Reshaping a nanobody against an archaeal cyclophilin-like domain

A lone tyrosine, set on a strand among leucines and an isoleucine, marks this site, and loops rich in aspartate and asparagine border it. The target is a cyclophilin TM1367-like domain-containing protein from a Thermoproteota archaeon, and the binder is a 122-residue nanobody. All structures and binding changes here are computed, and none has been measured.

Target sequence: MLEGVGEYTIKMRTKSGTIKILLTRHLSPITVERLHKSVPLSGLTIKTKDLLYISVNLEGRLERPLRRLKKGQLAFSPANKSIIIALEDLDIDFPVTPLGEVIEGMEVLTSLGTGEKVVLFN

Starting nanobody: QVQLVESGGGLVQAGGSLRLSCAASGSTFSPPFVGWYRQAPGKQRELVAVIASGGSTNYADSVEGRSTISSDNAKNTVYLQLSSLKPEDTAVYYCNAIQIDTGRPTGLLQYWGQGTQVTVSS

In silico complex, binder last:
């Protein structure tokens, strides 16, 4: 059966549980497709007060950039070579490429710290 | 101000090994992340390896199994050991340190070295 043409579900495995993420192709078609094709993709976390950064080896550029995120929104920062997840609604002082949103497991994200290995996978 | 100084690059035969060093200078500096990136001519800078202050590491697939990143906190130095070198490993290798900006809920501070050339001859 075809996956939704504009949407993909991926997962992120952490030491504290698994998170489900919806990738929405029309937000940033090039970058969403590249991420989807790059899984399984390992990363290390950097936790700030309101953002979780996941340092990854993902090739990408700014695409349809935003400077405001809603809690649970997923984006890519080319400048930081990181997937980011907003832990709160916030403005950010750097542009990011929107990718989608967390659909399950936000509570797992709040328990993560800096330096934790995570894996994005199908 | 923090300065990062890379060393250990040079010309090496295929199959050989090199150890790159990244020394941080300045006042007290204890970054949560230090990484090695590389850039070959005409390509984007890509992640090679990263180490978190707690010791967790992540490697690009292209160097997995042939590289080791480690730290000596007493010397404020991070090492990248590369072995089984191939001509495609030829690049300028850059050290990157990331500090969490506790004054901004989303902020990271990034520091980059000037780079060290690694050339692998066939």

Numbering runs sequentially along each chain, with no antibody scheme. Substitutions are always in the nanobody, and the residues they contact belong to the target. Each design is built on and compared with the template, the best design so far.

1. V50I lengthens a CDR2 valine that rests against the target's Leu44. Predicted binding is far worse than the template's. The complex can no longer be modelled with confidence, so there are no new contacts to read; perhaps the extra carbon has no room.

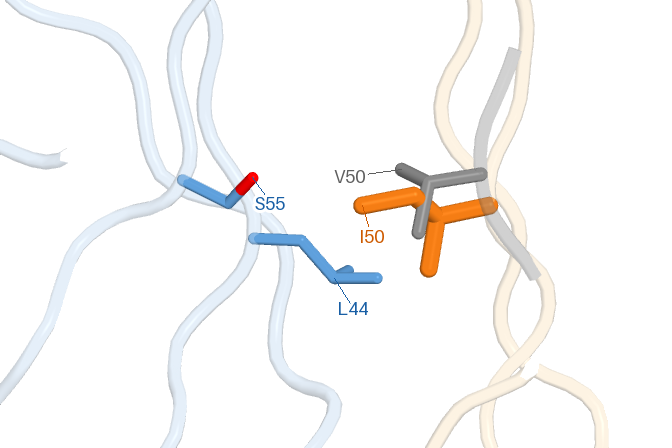
V50I near target Leu44 and Ser55, with the old side chain gray, the new one orange and target residues blue. In every panel, a dashed line is a polar contact in that particular model; the discussion ignores those that don't recur across predictions.

2. N58T/Q110A changes two polar residues. Asn58 in CDR2 hydrogen-bonds to the backbone of target Ser42 and touches Leu44, while Gln110 in CDR3 hydrogen-bonds to Asn80. The pair is predicted to reduce affinity sharply. No reliable binding geometry emerges, and the blame cannot be divided between them.

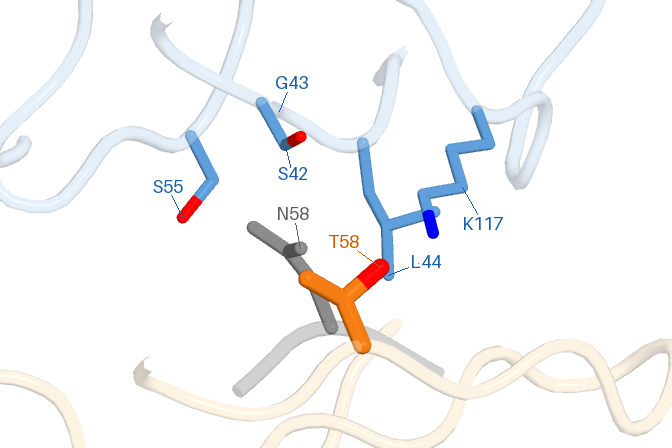
N58T near target Ser42, Gly43 and Leu44.

3. P105K replaces a CDR3 proline whose backbone hydrogen-bonds to the target's Thr48, Lys49 and Asp50. In the model, this impairs binding. Lysine only grazes Asp50 and the loop around Asp91, forming no salt bridge, and the nanobody's Thr106 loses target Leu51. Proline's rigidity probably helps position CDR3.

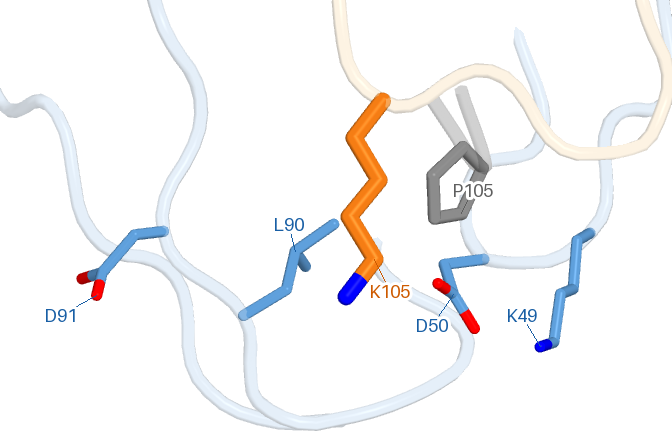
P105K near target Lys49, Asp50, Leu90 and Asp91.

4. N58W/T106I alters Asn58, beside target Ser42 and Leu44, and CDR3's Thr106, which touches Leu51 and Ile92 and bonds through its backbone to Tyr53. Together they produce a predicted gain, and this becomes the template. Tryptophan spreads across Ser42, Gly43 and Leu44 and hydrogen-bonds to Ser42. Isoleucine lies against Asp50 and Ile92, its backbone pairing with those of Asp91 and Asp93. Broader coverage or the rearranged CDR3 could be responsible; neither substitution is tested alone.

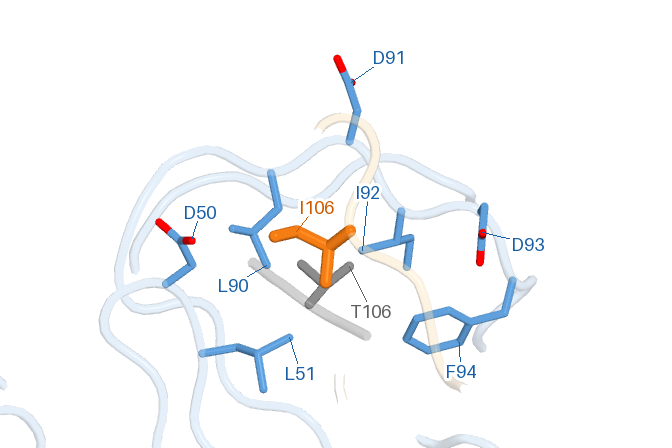
T106I near target Asp50, Asp91, Ile92 and Asp93.

5. G107R/L108A changes a CDR3 glycine that skims target Asp93 and Phe94, and a leucine lying against Tyr53 and Phe94. The nanobody is now expected to bind less readily. Arginine hardly reaches the aspartates. Alanine keeps Phe94 and gains backbone bonds to Asp91 and Asp93, but gives up Tyr53. Lost packing or lost glycine flexibility could each contribute.

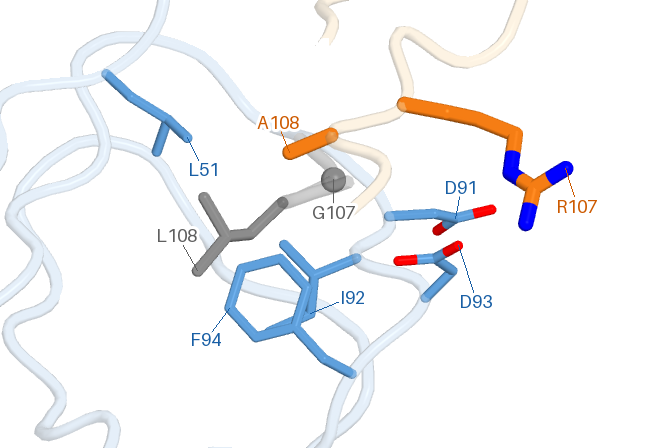
G107R/L108A near target Asp91, Asp93 and Phe94, with the old binder laid onto the new pose.

6. Q110N shortens the glutamine, which in this template simply leans on target Asn80. Computed binding stays about where it was, and the template is unchanged. Asparagine hydrogen-bonds to Asn80, but such a bond may do little more than replace one with water.

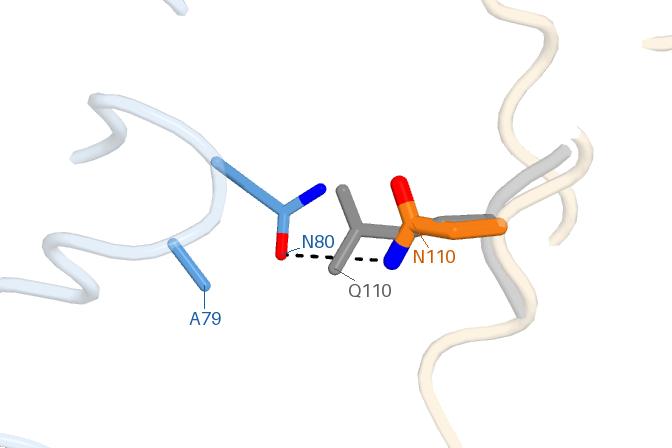
Q110N beside target Ala79 and Asn80.

7. I100N puts an amide in place of a CDR3 isoleucine nestled against the target's Ile46, Thr48 and Tyr53. Binding is likely to be far worse. Asparagine leaves all three and merely brushes target Lys47, and the nanobody's CDR1 loses contacts too. This greasy patch appears to need a nonpolar partner.

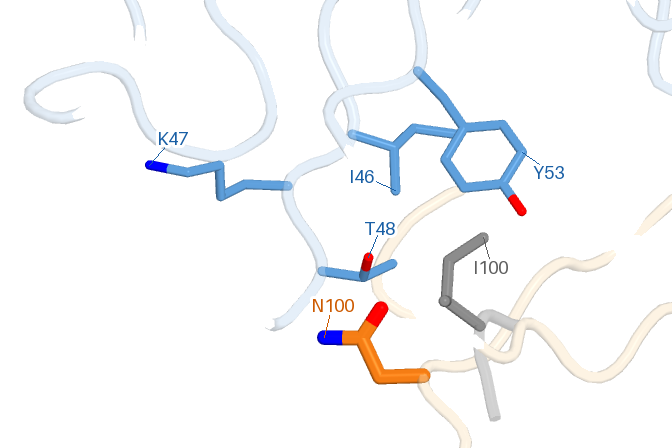
I100N near target Ile46, Lys47, Thr48 and Tyr53.

8. P32S/F33L changes adjacent CDR1 residues. Pro32 touches target Ile46, and Phe33 covers Leu44, Thr45, Ile46, Tyr53 and Ser55. The variant is strongly affinity-reducing in the prediction. Both new side chains reach only Ile46, so CDR1 covers much less of the strands, though this design cannot tell us which substitution is responsible.

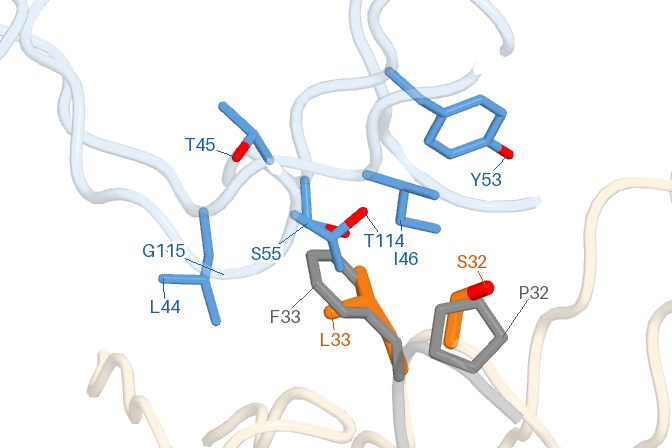
P32S/F33L near target Leu44, Thr45, Ile46 and Tyr53.

9. I106H replaces the isoleucine that touches target Asp50 and Ile92 and pairs with the backbones of Asp91 and Asp93. Modelled binding is impaired. Histidine contacts Leu51, Leu90 and Ile92 and regains the backbone bond to Tyr53, much as threonine sat. The pairing with the aspartate loop is gone, and seems to have been worth more.

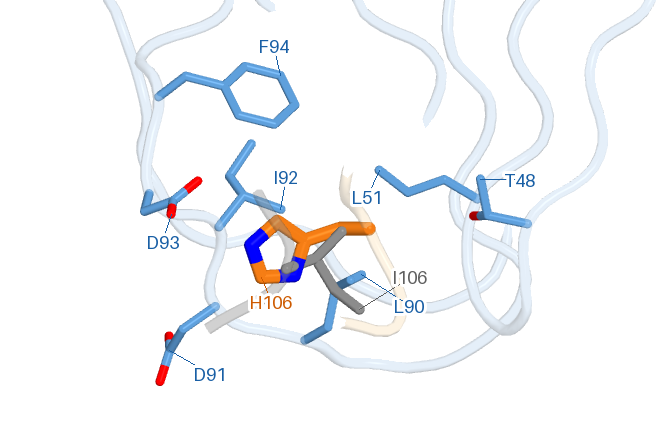
I106H near target Leu51, Leu90, Ile92 and Asp93.

10. S56M replaces a CDR2 serine that hydrogen-bonds to the backbone of target Gly115. It produces a large predicted loss. Methionine still touches Gly115 but cannot make that bond, which suggests the exposed backbone wants a small polar partner.

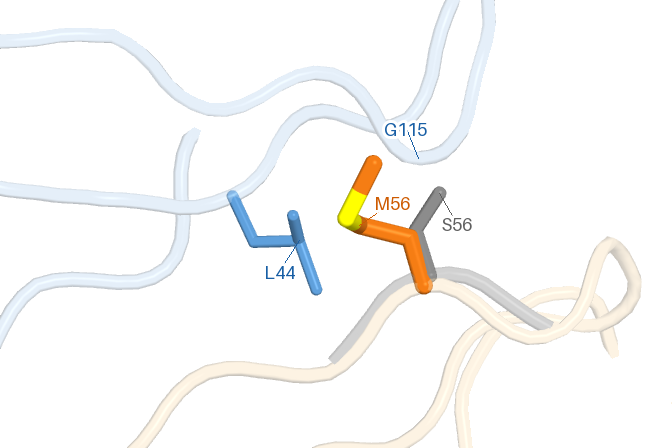
S56M near target Leu44 and Gly115.

11. L108M exchanges the branched leucine on target Tyr53 and Phe94 for a more flexible chain. The nanobody is expected to bind less well. Methionine keeps both aromatic contacts and adds Asn80, so the contacts don't explain the loss.

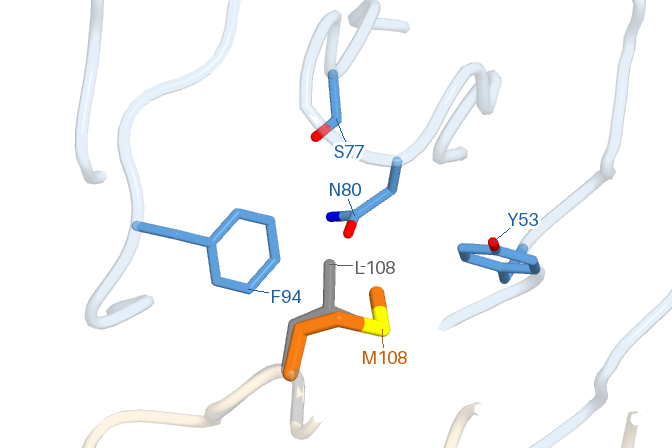
L108M near target Tyr53, Asn80 and Phe94.

12. Q110L makes the residue leaning on target Asn80 nonpolar. This shifts predicted binding favorably and gives a new template. Leucine touches both Ala79 and Asn80, while the nanobody's Tyr37 and Trp112 close against Asn80 and its Asn96 hydrogen-bonds to it. Leucine probably helps enclose that asparagine, leaving the hydrogen bonding to its neighbors.

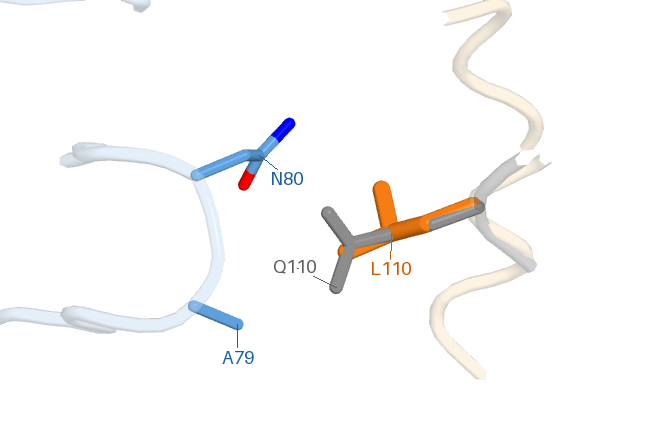
Q110L beside target Ala79 and Asn80.

13. I106F puts an aromatic ring where isoleucine lies along the target's Asp91–Asp93 backbone. Computed binding is far worse. Phenylalanine touches Leu51, Leu90, Ile92, Asp93 and Phe94, yet like histidine it trades the backbone pairing for a bond to Tyr53. In both designs the nanobody's Pro32 also loses target Ile46. A ring here seems to seat the binder less favorably, despite its broad contact.

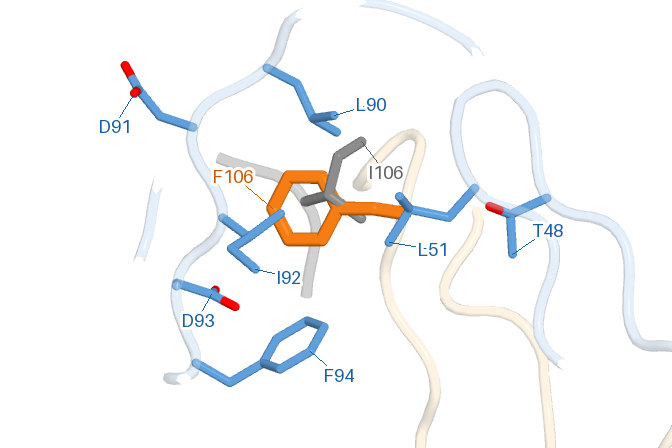
I106F near target Leu51, Leu90, Ile92 and Phe94.

14. F33L, this time with Pro32 retained, replaces the ring lying over target Leu44, Thr45, Ile46 and Tyr53. It is predicted to enhance affinity and becomes the template. Leucine keeps all but Thr45. The nanobody's Ile100 gains target Leu51, and its Trp58 gains a bond to the Ser42 backbone, so the smaller side chain may let the surfaces settle together. This casts suspicion on P32S in design 8, although that template also lacked Leu110.

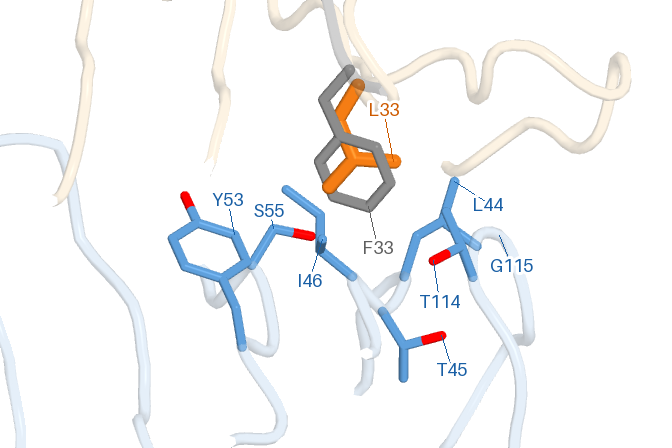
F33L near target Leu44, Thr45, Ile46 and Tyr53.

15. P32T replaces the CDR1 proline touching target Ile46. Predicted binding is severely impaired. Threonine still reaches Ile46, but the nanobody's Leu33 loses Leu44 and Tyr53, echoing the design with serine here. Proline probably holds the loop so that its neighbor can pack.

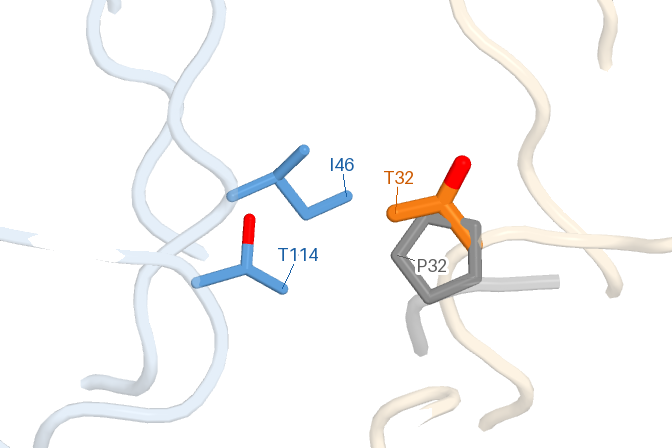
P32T near target Ile46 and Thr114.

16. L110R puts a long, charged side chain where leucine covers target Ala79 and Asn80. The model gives a large loss in binding. Arginine hydrogen-bonds to Asn80, but the nanobody shifts on the target, and its CDR1 loses contacts with Ile46 and Tyr53. Since the neutral amides and leucine are accommodated, length or charge is the likely problem.

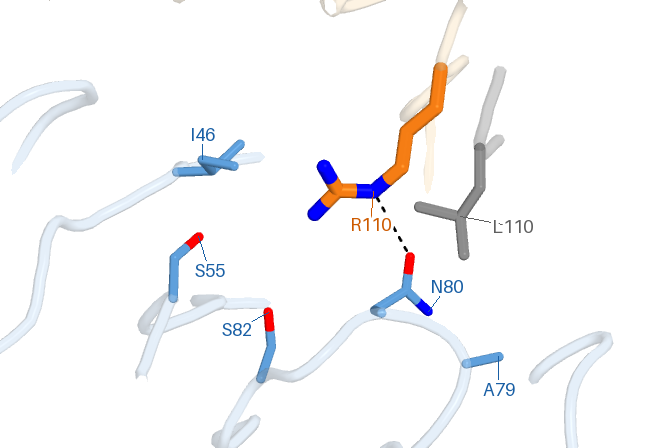
L110R near target Ala79, Asn80 and Ser82.

The best design overall is design 14, carrying F33L/N58W/T106I/Q110L. It is predicted to bind far better than the starting nanobody, with a confidently modelled interface.

Final nanobody: QVQLVESGGGLVQAGGSLRLSCAASGSTFSPPLVGWYRQAPGKQRELVAVIASGGSTWYADSVEGRSTISSDNAKNTVYLQLSSLKPEDTAVYYCNAIQIDTGRPIGLLLYWGQGTQVTVSS

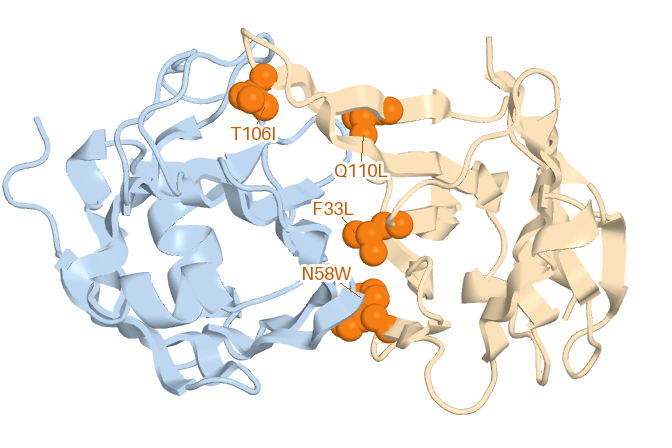
The final complex, with the target pale blue, the nanobody pale orange and the side chains that differ from the start as orange spheres.

The predictions favor close-fitting aliphatic side chains over the target's Leu44, Ile46 and Tyr53: nanobody Leu33, Val50, Ile100 and Leu108, with prolines at 32 and 105 apparently shaping the loops. At the edges, they favor a small hydrogen-bonding residue at 56 for target Gly115, and leucine at 110 beside Ala79 and Asn80. Trp58 over target Ser42 and Ile106 along the aspartate loop are favored as a pair, with that loop engaged through its backbone.

The predictions argue against a polar residue at 100, rings at 106, extra bulk at 50 or 56, and replacing either proline. The lysine and arginines tried bring no predicted benefit, even near the aspartates, and touching more target residues is no guarantee of a better design.